# Designing a minibinder for a sulfotransferase domain-containing protein

The target is a sulfotransferase domain-containing protein from a Phycisphaerae bacterium.

Target sequence: MIYWVSGFQRSGTSMMMACLIAGGMDALFDPDLDRIIHDLEKADGYRLNPSLYETDPAEFQKPDFRKRAESKLVKGIAPGILAHVQKGDRMVFMRRDFEEIRSSHEHAMLGTVMYTPDQFAEMMDKTYKALKKKCDVIRYDYRRVVDAPGFAFRALKMLGWPVDPVKAEAVVDPSLYRFRMN

Starting binder: GGYPDFDYVYREFIAAAYRAAKIKDPKKRKKELEKLMKKAIKAVPKKYRKKMKKKAERTIDYL

Modelled complex:
């Protein structure tokens, strides 16, 4: 059984990883890949969270992956993660306002969210519904977690996630919330 | 889903290039990195291909 943090890129998945790790969950990610991505994006003048918690997607397909990831926290980006989630897994699915996601992508000097708002909404809705059929999914809105984090982590503890909600909540840093829409 | 995101394609490339950088044979390593870069360039719309090539080359140089 794997604990997943998922969502579209730039939906607050790294923040959720950081919170749950601080709350005592053991994470599986590749620190070298994490540093490589961080350094490359920083060189482009794009500010990032201190850690990204990246895992090479090729690892999800390896025969031994599920043994290595047993009871651990793993970040997996939607929609591609749908191919790797199994019954008995648990997931936090991060949702963020499309315009905030688009602004974050444009700031990365690429200007390339290649979805319309309707295409994005359809893709995310289909992905979420498919994930709910495969495992236990709880969906959190990024803004709500930043504005009132204690509820989210208390809910996870009540649902049996091995997290200290006080320690998890303490990690939330509103100054890292970029591109906030009104 | 047939709507690739530039950031998604680039991050997939970074991970694949990181794997390829571990190939011991310099000729095979170069071939694989060039193959991965071509794949990433073709995965984005034409107007973004110069940007993808520039970022992919920077990644290869970093590795």
């Amino acid at each position: 059984m794997i604990y997943w943090v998922s969502g579209f890129q730039r939906s607050g998945t790294s923040m959720m990883m950081a919170c749950l790790i601080a709350g005592g969950m053991d994470a599986l990610f590749d620190p070298d890949l994490d540093r490589i991505i961080h350094d490359l994006e920083k060189a482009d003048g794009y500010r990032l969270n201190p850690s990204l918690y990246e895992t090479d997607p090729a690892e999800f397909q390896k025969p031994d992956f599920r043994k290595r990831a047993e009871s651990k926290l793993v970040k997996g980006i939607a929609p591609g993660i749908l191919a790797h989630v199994q019954k008995g897994d648990r997931m936090v699915f991060m949702r963020r306002d499309f315009e905030e996601i688009r602004s974050s992508h444009e700031h990365a000097m690429l200007g390339t969210v290649m979805y319309t708002p309707d295409q994005f909404a359809e893709m995310m809705d289909k992905t979420y519904k498919a994930l709910k059929k495969k495992c236990d999914v709880i969906r959190y809105d990024y803004r709500r977690v930043v504005d009132a984090p204690g509820f989210a982590f208390r809910a996870l503890k009540m649902l049996g996630w091995p997290v200290d909600p006080v320690k998890a909540e303490a990690v939330v840093d509103p100054s890292l919330y970029r591109f906030r829409m009104n | 889903g047939g709507y690739p995101d530039f950031d998604y394609v680039y991050r997939e490339f970074i991970a694949a290039a990181y794997r390829a950088a571990k190939i011991k044979d310099p000729k095979k390593r170069k071939k694989e990195l060039e193959k991965l870069m071509k794949k990433a360039i073709k995965a984005v719309p034409k107007k973004y291909r110069k940007k993808m090539k520039k970022k992919a080359e920077r990644t290869i140089d970093y590795l």

All structures and binding changes described here are computed predictions, not measurements.

## Helix 1 and the loop leading into it

In the binder, A15 on helix 1 rests against target L33 and D56, while K51 on helix 3 grazes target M109 and L110. What does A15→F + K51→I do?

The mutant ranks better and becomes the running best, the design on which further replacements are made. F15 keeps alanine's partners and reaches target P57, and I51 settles against target L110. Both add nonpolar contact, so either could be responsible.

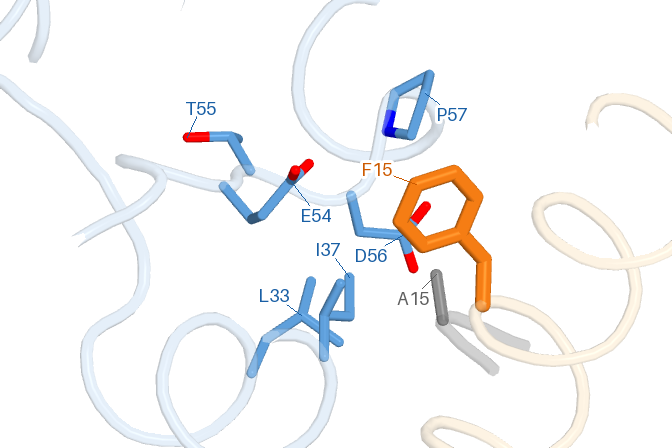
A15→F beside target L33, D56 and P57, with the old side chain gray, the new one orange and target residues blue. Dashes in these pictures mark polar contacts in a single prediction; some don't hold up in repeat predictions, and the text doesn't count them.

Binder P4 and D5 skim the target around M114, R11 forms salt bridges with target E41 and E54, and F15 covers target L33, D56 and P57. How does P4→K + D5→Y + R11→Q + F15→L fare?

It is expected to reduce affinity and is set aside. L15 keeps the same partners and the loop stays loosely engaged, but Q11 only brushes target Q9. Losing the salt bridges with little in return is a plausible cost.

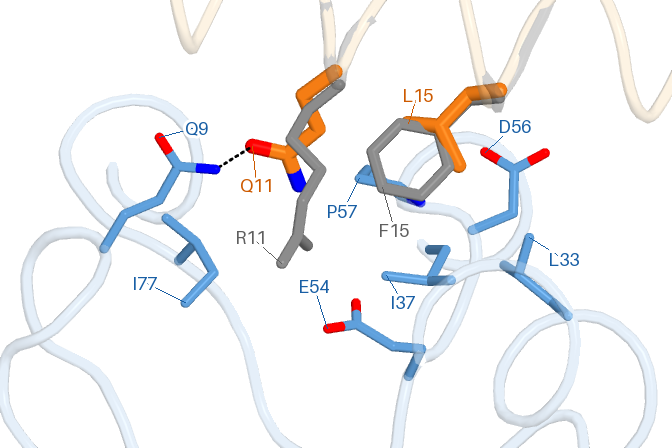
F15→L + R11→Q near target Q9, L33, E54 and P57.

Binder Y3 and F6 lean on target M114, D7 hydrogen-bonds to target Q9 and meets H105 and M109, and binder Y10 makes only glancing contact. What follows from Y3→P + F6→Y + D7→Y + Y10→P?

This mutant ranks far worse. The binder shifts position, and the new side chains hardly reach the target. Proline lacks the backbone NH that a helix uses for hydrogen bonding, so P10 may distort helix 1, though its effect is not isolated.

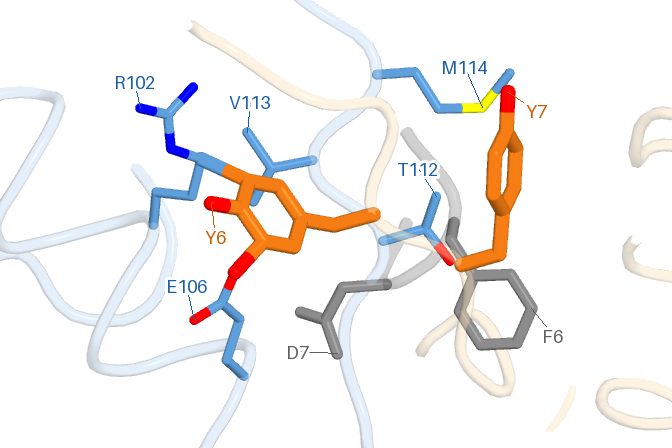
D7→Y + F6→Y near target E106, T112 and M114, with the old binder laid onto the new pose.

Besides those contacts of F6 and D7, the binder has a salt bridge from R19 to target D56, and I51 against target L110. Where does F6→M + D7→K + R19→Q + I51→L land?

It ranks worse than the running best. M6 finds target L110 and G111, and K7 pairs with target E41 but sits near the target's positive R10. Q19 has no lasting partner, and L51 loosens from target L110. Repulsion and lost contacts may outweigh the new pairing.

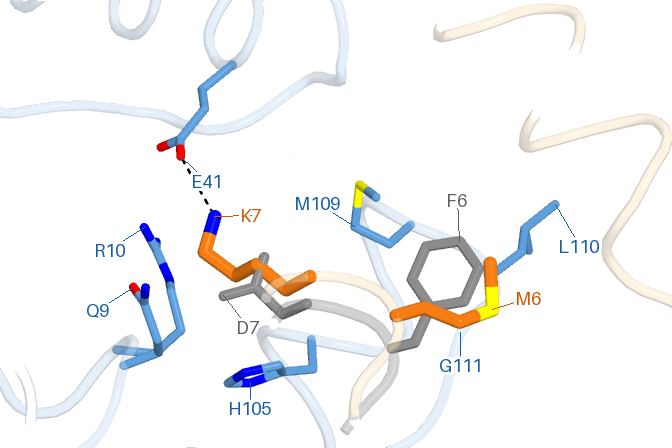
D7→K + F6→M among target R10, E41, H105 and L110.

## Helix 1 against target D30, L33 and D56

Binder Y18 hydrogen-bonds to target D30 and lies over L33 and I36, a turn from where binder F15 meets target P57. With F6 starting on target M114, what comes of F6→Y + F15→V + Y18→R?

Affinity is expected to fall. R18 forms salt bridges with target D30 and D32, and Y6 adds target M109, but V15 falls short of P57. The new charge pairs may not repay the loss of aromatic packing.

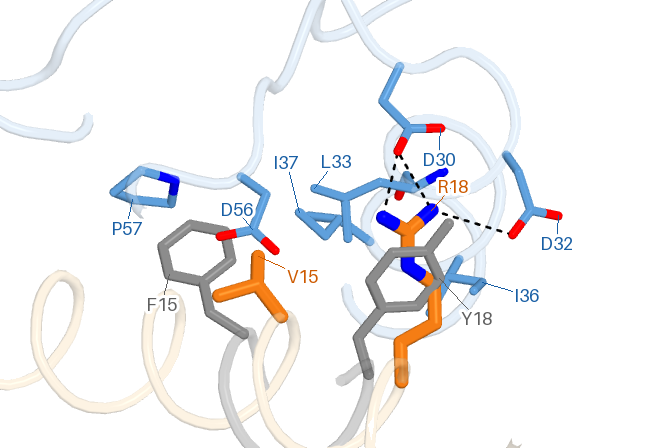
Y18→R + F15→V facing target D30, D32, L33 and D56.

Next to F15 and Y18, which share target L33, binder I14 sits on target I37 and L40. How does this face respond to I14→L + F15→S + Y18→L?

The replacements are expected to reduce affinity greatly. L14 keeps only target I37, S15 trades its packing for a hydrogen bond to target D56, and L18 scarcely meets target L33 and I36. Much of this hydrophobic surface probably goes uncovered.

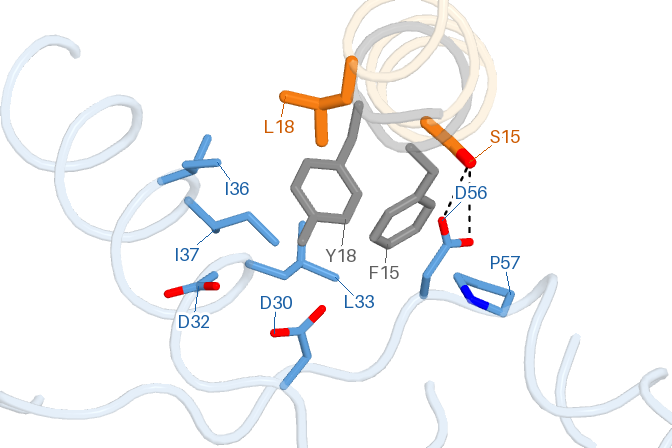
F15→S + Y18→L alongside target L33, I36, D56 and P57.

Along helix 1, binder D7 holds target Q9, R11 holds target E41 and E54, and F15 and R19 share target D56. What about D7→I + R11→K + F15→I + R19→L?

The combination ranks worse. K11 preserves the salt bridges and I7 keeps aspartate's neighbours, without the hydrogen bond. However, I15 misses target P57, L19 cannot pair with target D56, and Y18 lets go of target D30, suggesting that the cost lies toward this end of the helix.

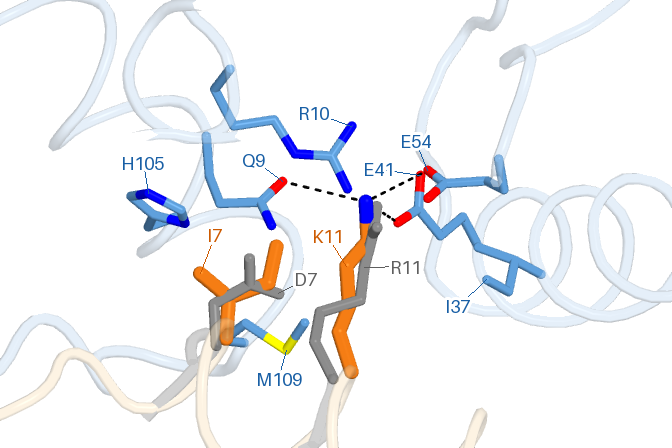
R11→K + D7→I amid target Q9, E41, E54 and H105.

Binder Y3 rests on target M114, D5 hovers nearby, and F15 and R19 again meet target D56. What is the effect of Y3→A + D5→G + F15→L + R19→K?

Predicted affinity drops. K19 retains the salt bridge, but L15 loses target P57, and A3 and G5 only graze target M114. Reduced packing and a more flexible loop are both possible causes.

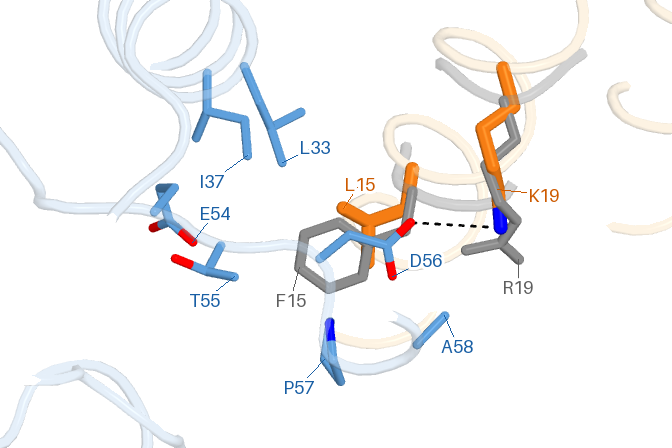
F15→L + R19→K next to target L33, D56, P57 and A58.

## Helix 3 and the target loop around L110

The running best still carries only A15→F + K51→I. Its F6 contacts target M114, and its terminal L63 contacts target I36. What happens with F6→Q + L63→F?

The mutant ranks about the same and is not kept. Q6 stays on target M114 and hydrogen-bonds to the backbone of target T112, while F63 takes over leucine's contact. Both sites seem tolerant, unless opposite effects cancel.

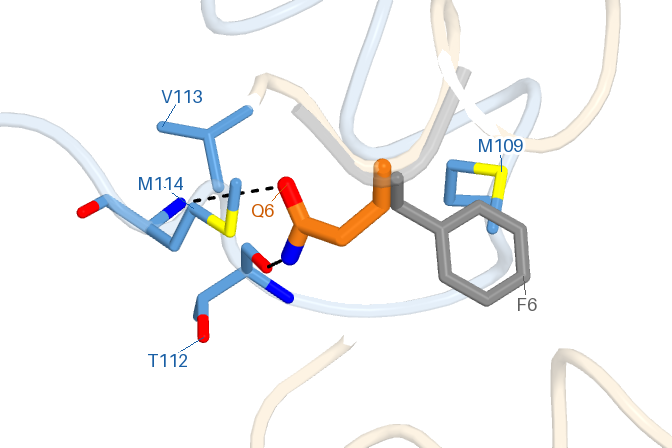
F6→Q beside target M109, T112, V113 and M114.

On helix 3, binder R58 forms a salt bridge with target D44. With F6 and L63 placed as before, how does F6→Y + R58→A + L63→F compare?

It ranks worse. Y6 moves to target M109, F63 remains on target I36, and A58 makes no sustained contact. Because F63 appears tolerated in the previous mutant, suspicion falls on the missing salt bridge or the tyrosine.

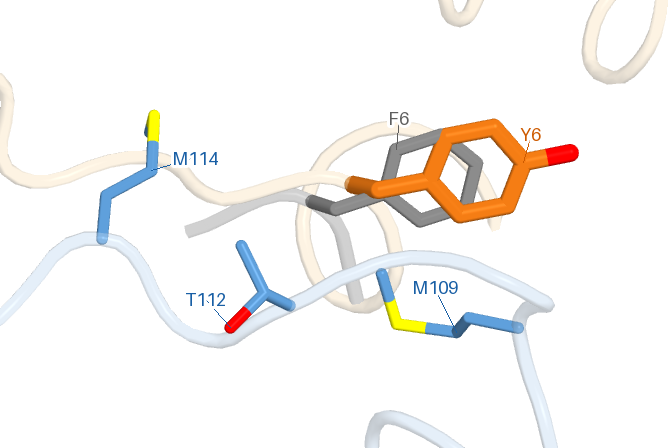
F6→Y near target M109, T112 and M114.

Binder K55 also pairs with target D44, while D7 and Y18 hydrogen-bond to target Q9 and D30, respectively, and L63 meets target I36. What would D7→S + Y18→E + K55→D + L63→Y do?

A large reduction in affinity is expected. The binder cannot be placed reliably, so there are no new contacts to interpret. One reasonable guess is repulsion, since E18 and D55 put acids where the binder faces target D30 and D44.

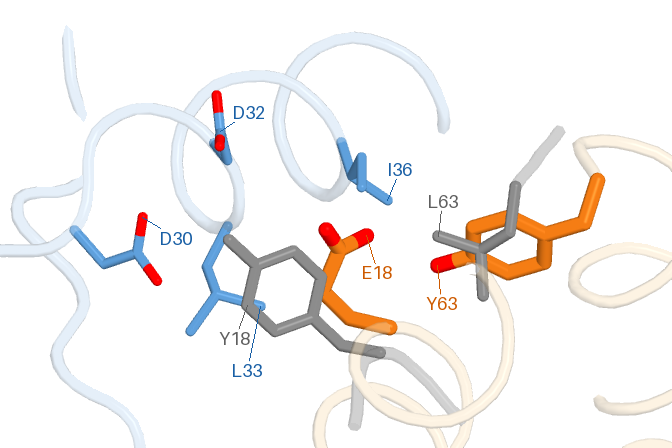
Y18→E + L63→Y with target D30, D32, L33 and I36.

Return to binder F6 on target M114 and binder R58 paired with target D44. How does F6→Y + R58→F turn out?

This pair ranks worse. Y6 lies against target L110 and G111, and F58 against target L40. A nonpolar contact may be a poor substitute for the salt bridge, but both replacements of R58 come with Y6, so their effects cannot be separated.

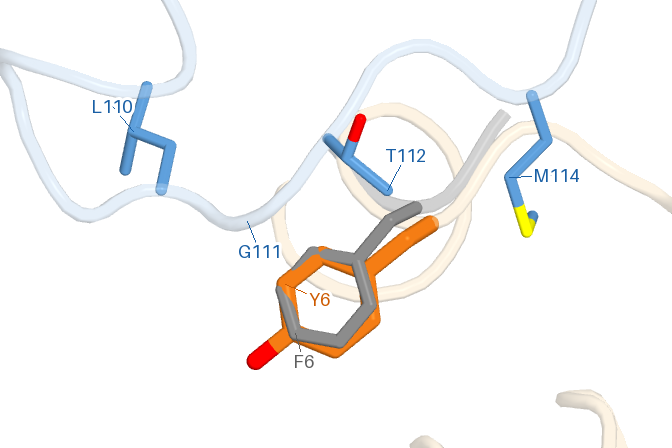
F6→Y by target L110, G111, T112 and M114.

## The surface around target Q9 and H105

Binder D5 lightly brushes target H105 and its surroundings, F6 sits on target M114, and Y62 hydrogen-bonds to target D39 while covering I36 and L40. What results from D5→F + F6→Q + Y62→T?

The mutant is expected to enhance affinity and becomes the running best. F5 nestles among target I101, H105, V113 and F120, and Q6 meets target L110 and bonds to the backbone of T112. T62 keeps only target L40. Burying the new ring may help, although no mutant tests it alone.

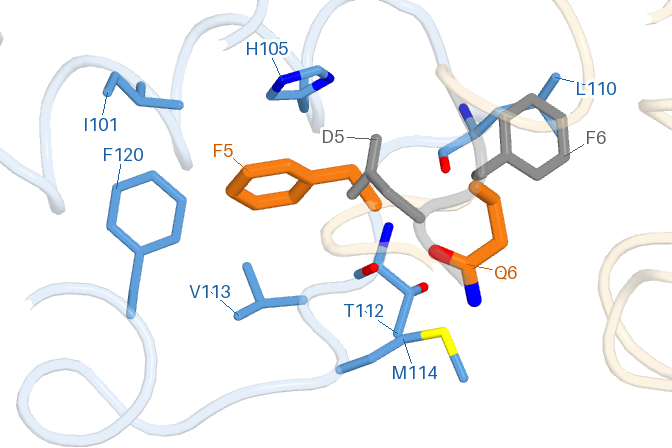
D5→F + F6→Q among target I101, H105, T112, V113 and F120.

Binder F5 now occupies that largely nonpolar patch, and R11 touches target Q9 and pairs with target E54. Where does F5→H + R11→A lead?

It ranks worse. H5 keeps target H105 and V113 but loses I101 and F120, and A11 hardly reaches target Q9. The likely trouble is that both positions give up contacts and gain none.

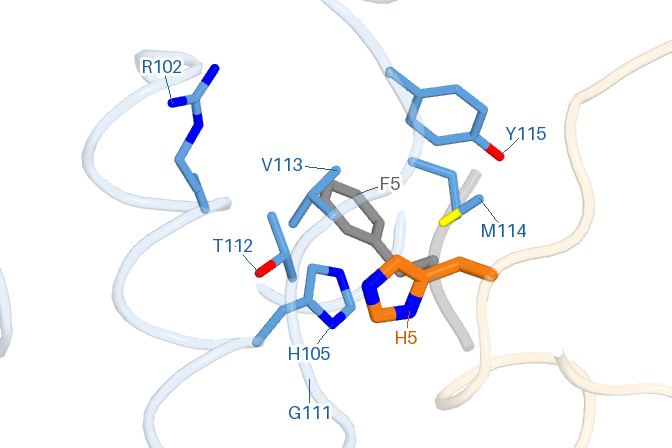
F5→H close to target H105, V113 and Y115.

Binder Y8 lies on target Q9 and I77 and hydrogen-bonds to the backbone of target Q9 and A78. Binder Y18 still holds target D30, and L63 meets target I36. What of Y8→D + Y18→H + L63→F?

These replacements are expected to reduce affinity. D8 makes only faint contact, H18 bonds to target D32 and keeps L33 but loses I36, and F63 stays on target I36. The smaller side chains probably cannot match tyrosine's combination of reach and packing.

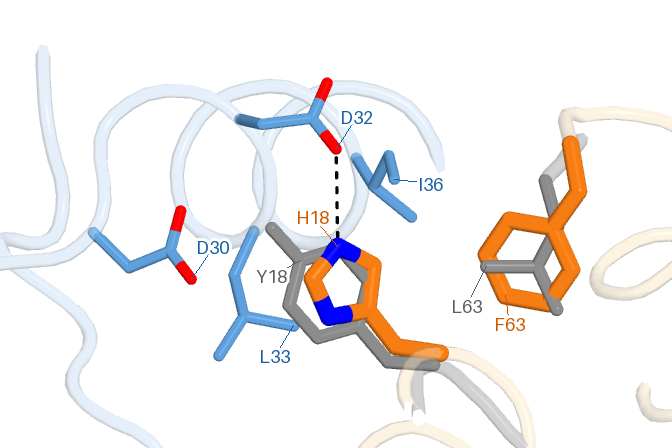
Y18→H + L63→F facing target D30, D32, L33 and I36.

Binder G2 makes a backbone hydrogen bond to target Y115, F5 fills the patch by target H105, and D7 and R11 pair with target R10 and E54, respectively. How does G2→P + F5→D + D7→L + R11→Y fare?

It ranks better and takes over as the running best. P2 has no stable contact, D5 hydrogen-bonds to target H105, and L7 rests against that histidine. Y11 lies on target Q9 and hydrogen-bonds to target R10 and E41. A neutral tyrosine may suit this mix of charges, and the result suggests that position 5 can do without a ring in this setting.

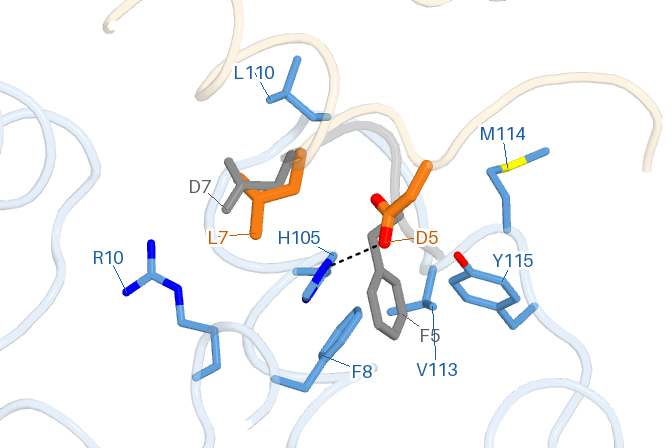
F5→D + D7→L near target F8, R10, H105 and V113.

Binder D5 and L7 now share target H105, Q6 bonds to the backbone of target L110, and Y10 rests on that leucine. What does D5→E + Q6→L + L7→I + Y10→F bring?

Affinity is expected to decline. E5 leaves target H105 for V113, Y115 and the backbone of M114, while I7 adds target Q9 and R10. L6 lacks glutamine's hydrogen bond, F10 loosens from target L110, and Y11 loses its bond to target R10. The disturbed polar contacts may outweigh the added packing.

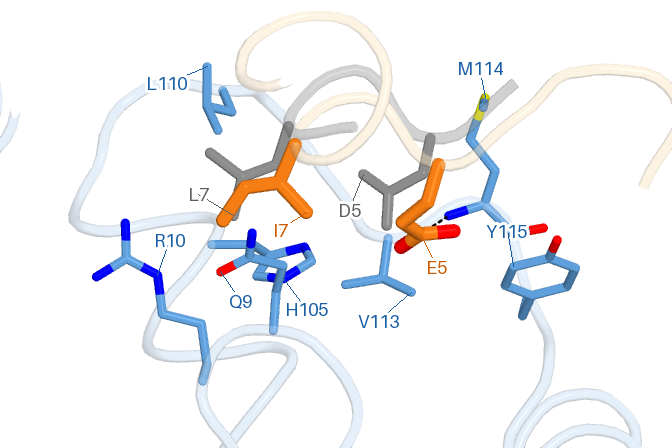
D5→E + L7→I amid target Q9, R10, H105 and M114.

## What this target wants from a binder

The best design overall ranks far better than the start and has a confidently predicted interface. It carries G2→P + F6→Q + D7→L + R11→Y + A15→F + K51→I + Y62→T, with position 5 back at aspartate.

Final binder: GPYPDQLYVYYEFIFAAYRAAKIKDPKKRKKELEKLMKKAIKAVPKKYRKIMKKKAERTIDTL

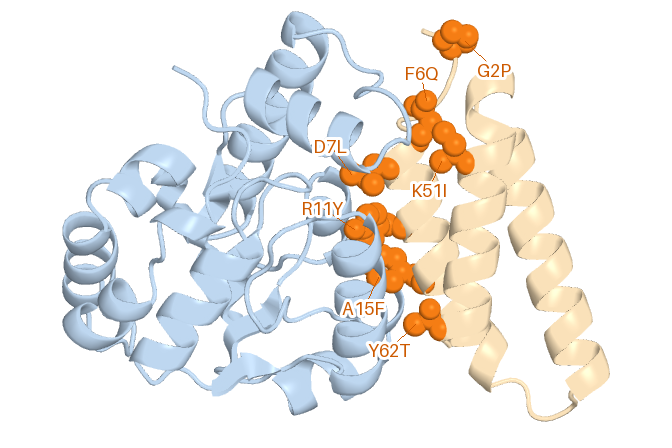
The whole final complex, with the target pale blue, the binder pale orange and side chains that differ from the start as orange spheres.

Because replacements always come in groups, preferences at single positions are inferences. The predictions favor a hydrophobic face on binder helix 1: I14 on target I37 and L40, an aromatic F15 reaching target P57, and Y18 covering target L33 and I36 while bonding to D30. They also favor positive side chains opposite the target's acids, with binder R19 at target D56 and binder K55 and R58 at target D44.

Elsewhere the favored chemistry is mixed. Binder Q6 bonds to the backbone of the target's L110 loop, and nonpolar I51 packs beside it. Position 5 can engage target H105 through aspartate or phenylalanine, depending on its neighbours, and binder L7 with Y11 suits the surface around target H105, R10 and E41.

The predictions discourage proline within helix 1, acids at binder positions 18 and 55, smaller side chains at 8, 15 and 18, and giving up salt bridges without gaining other polar contacts.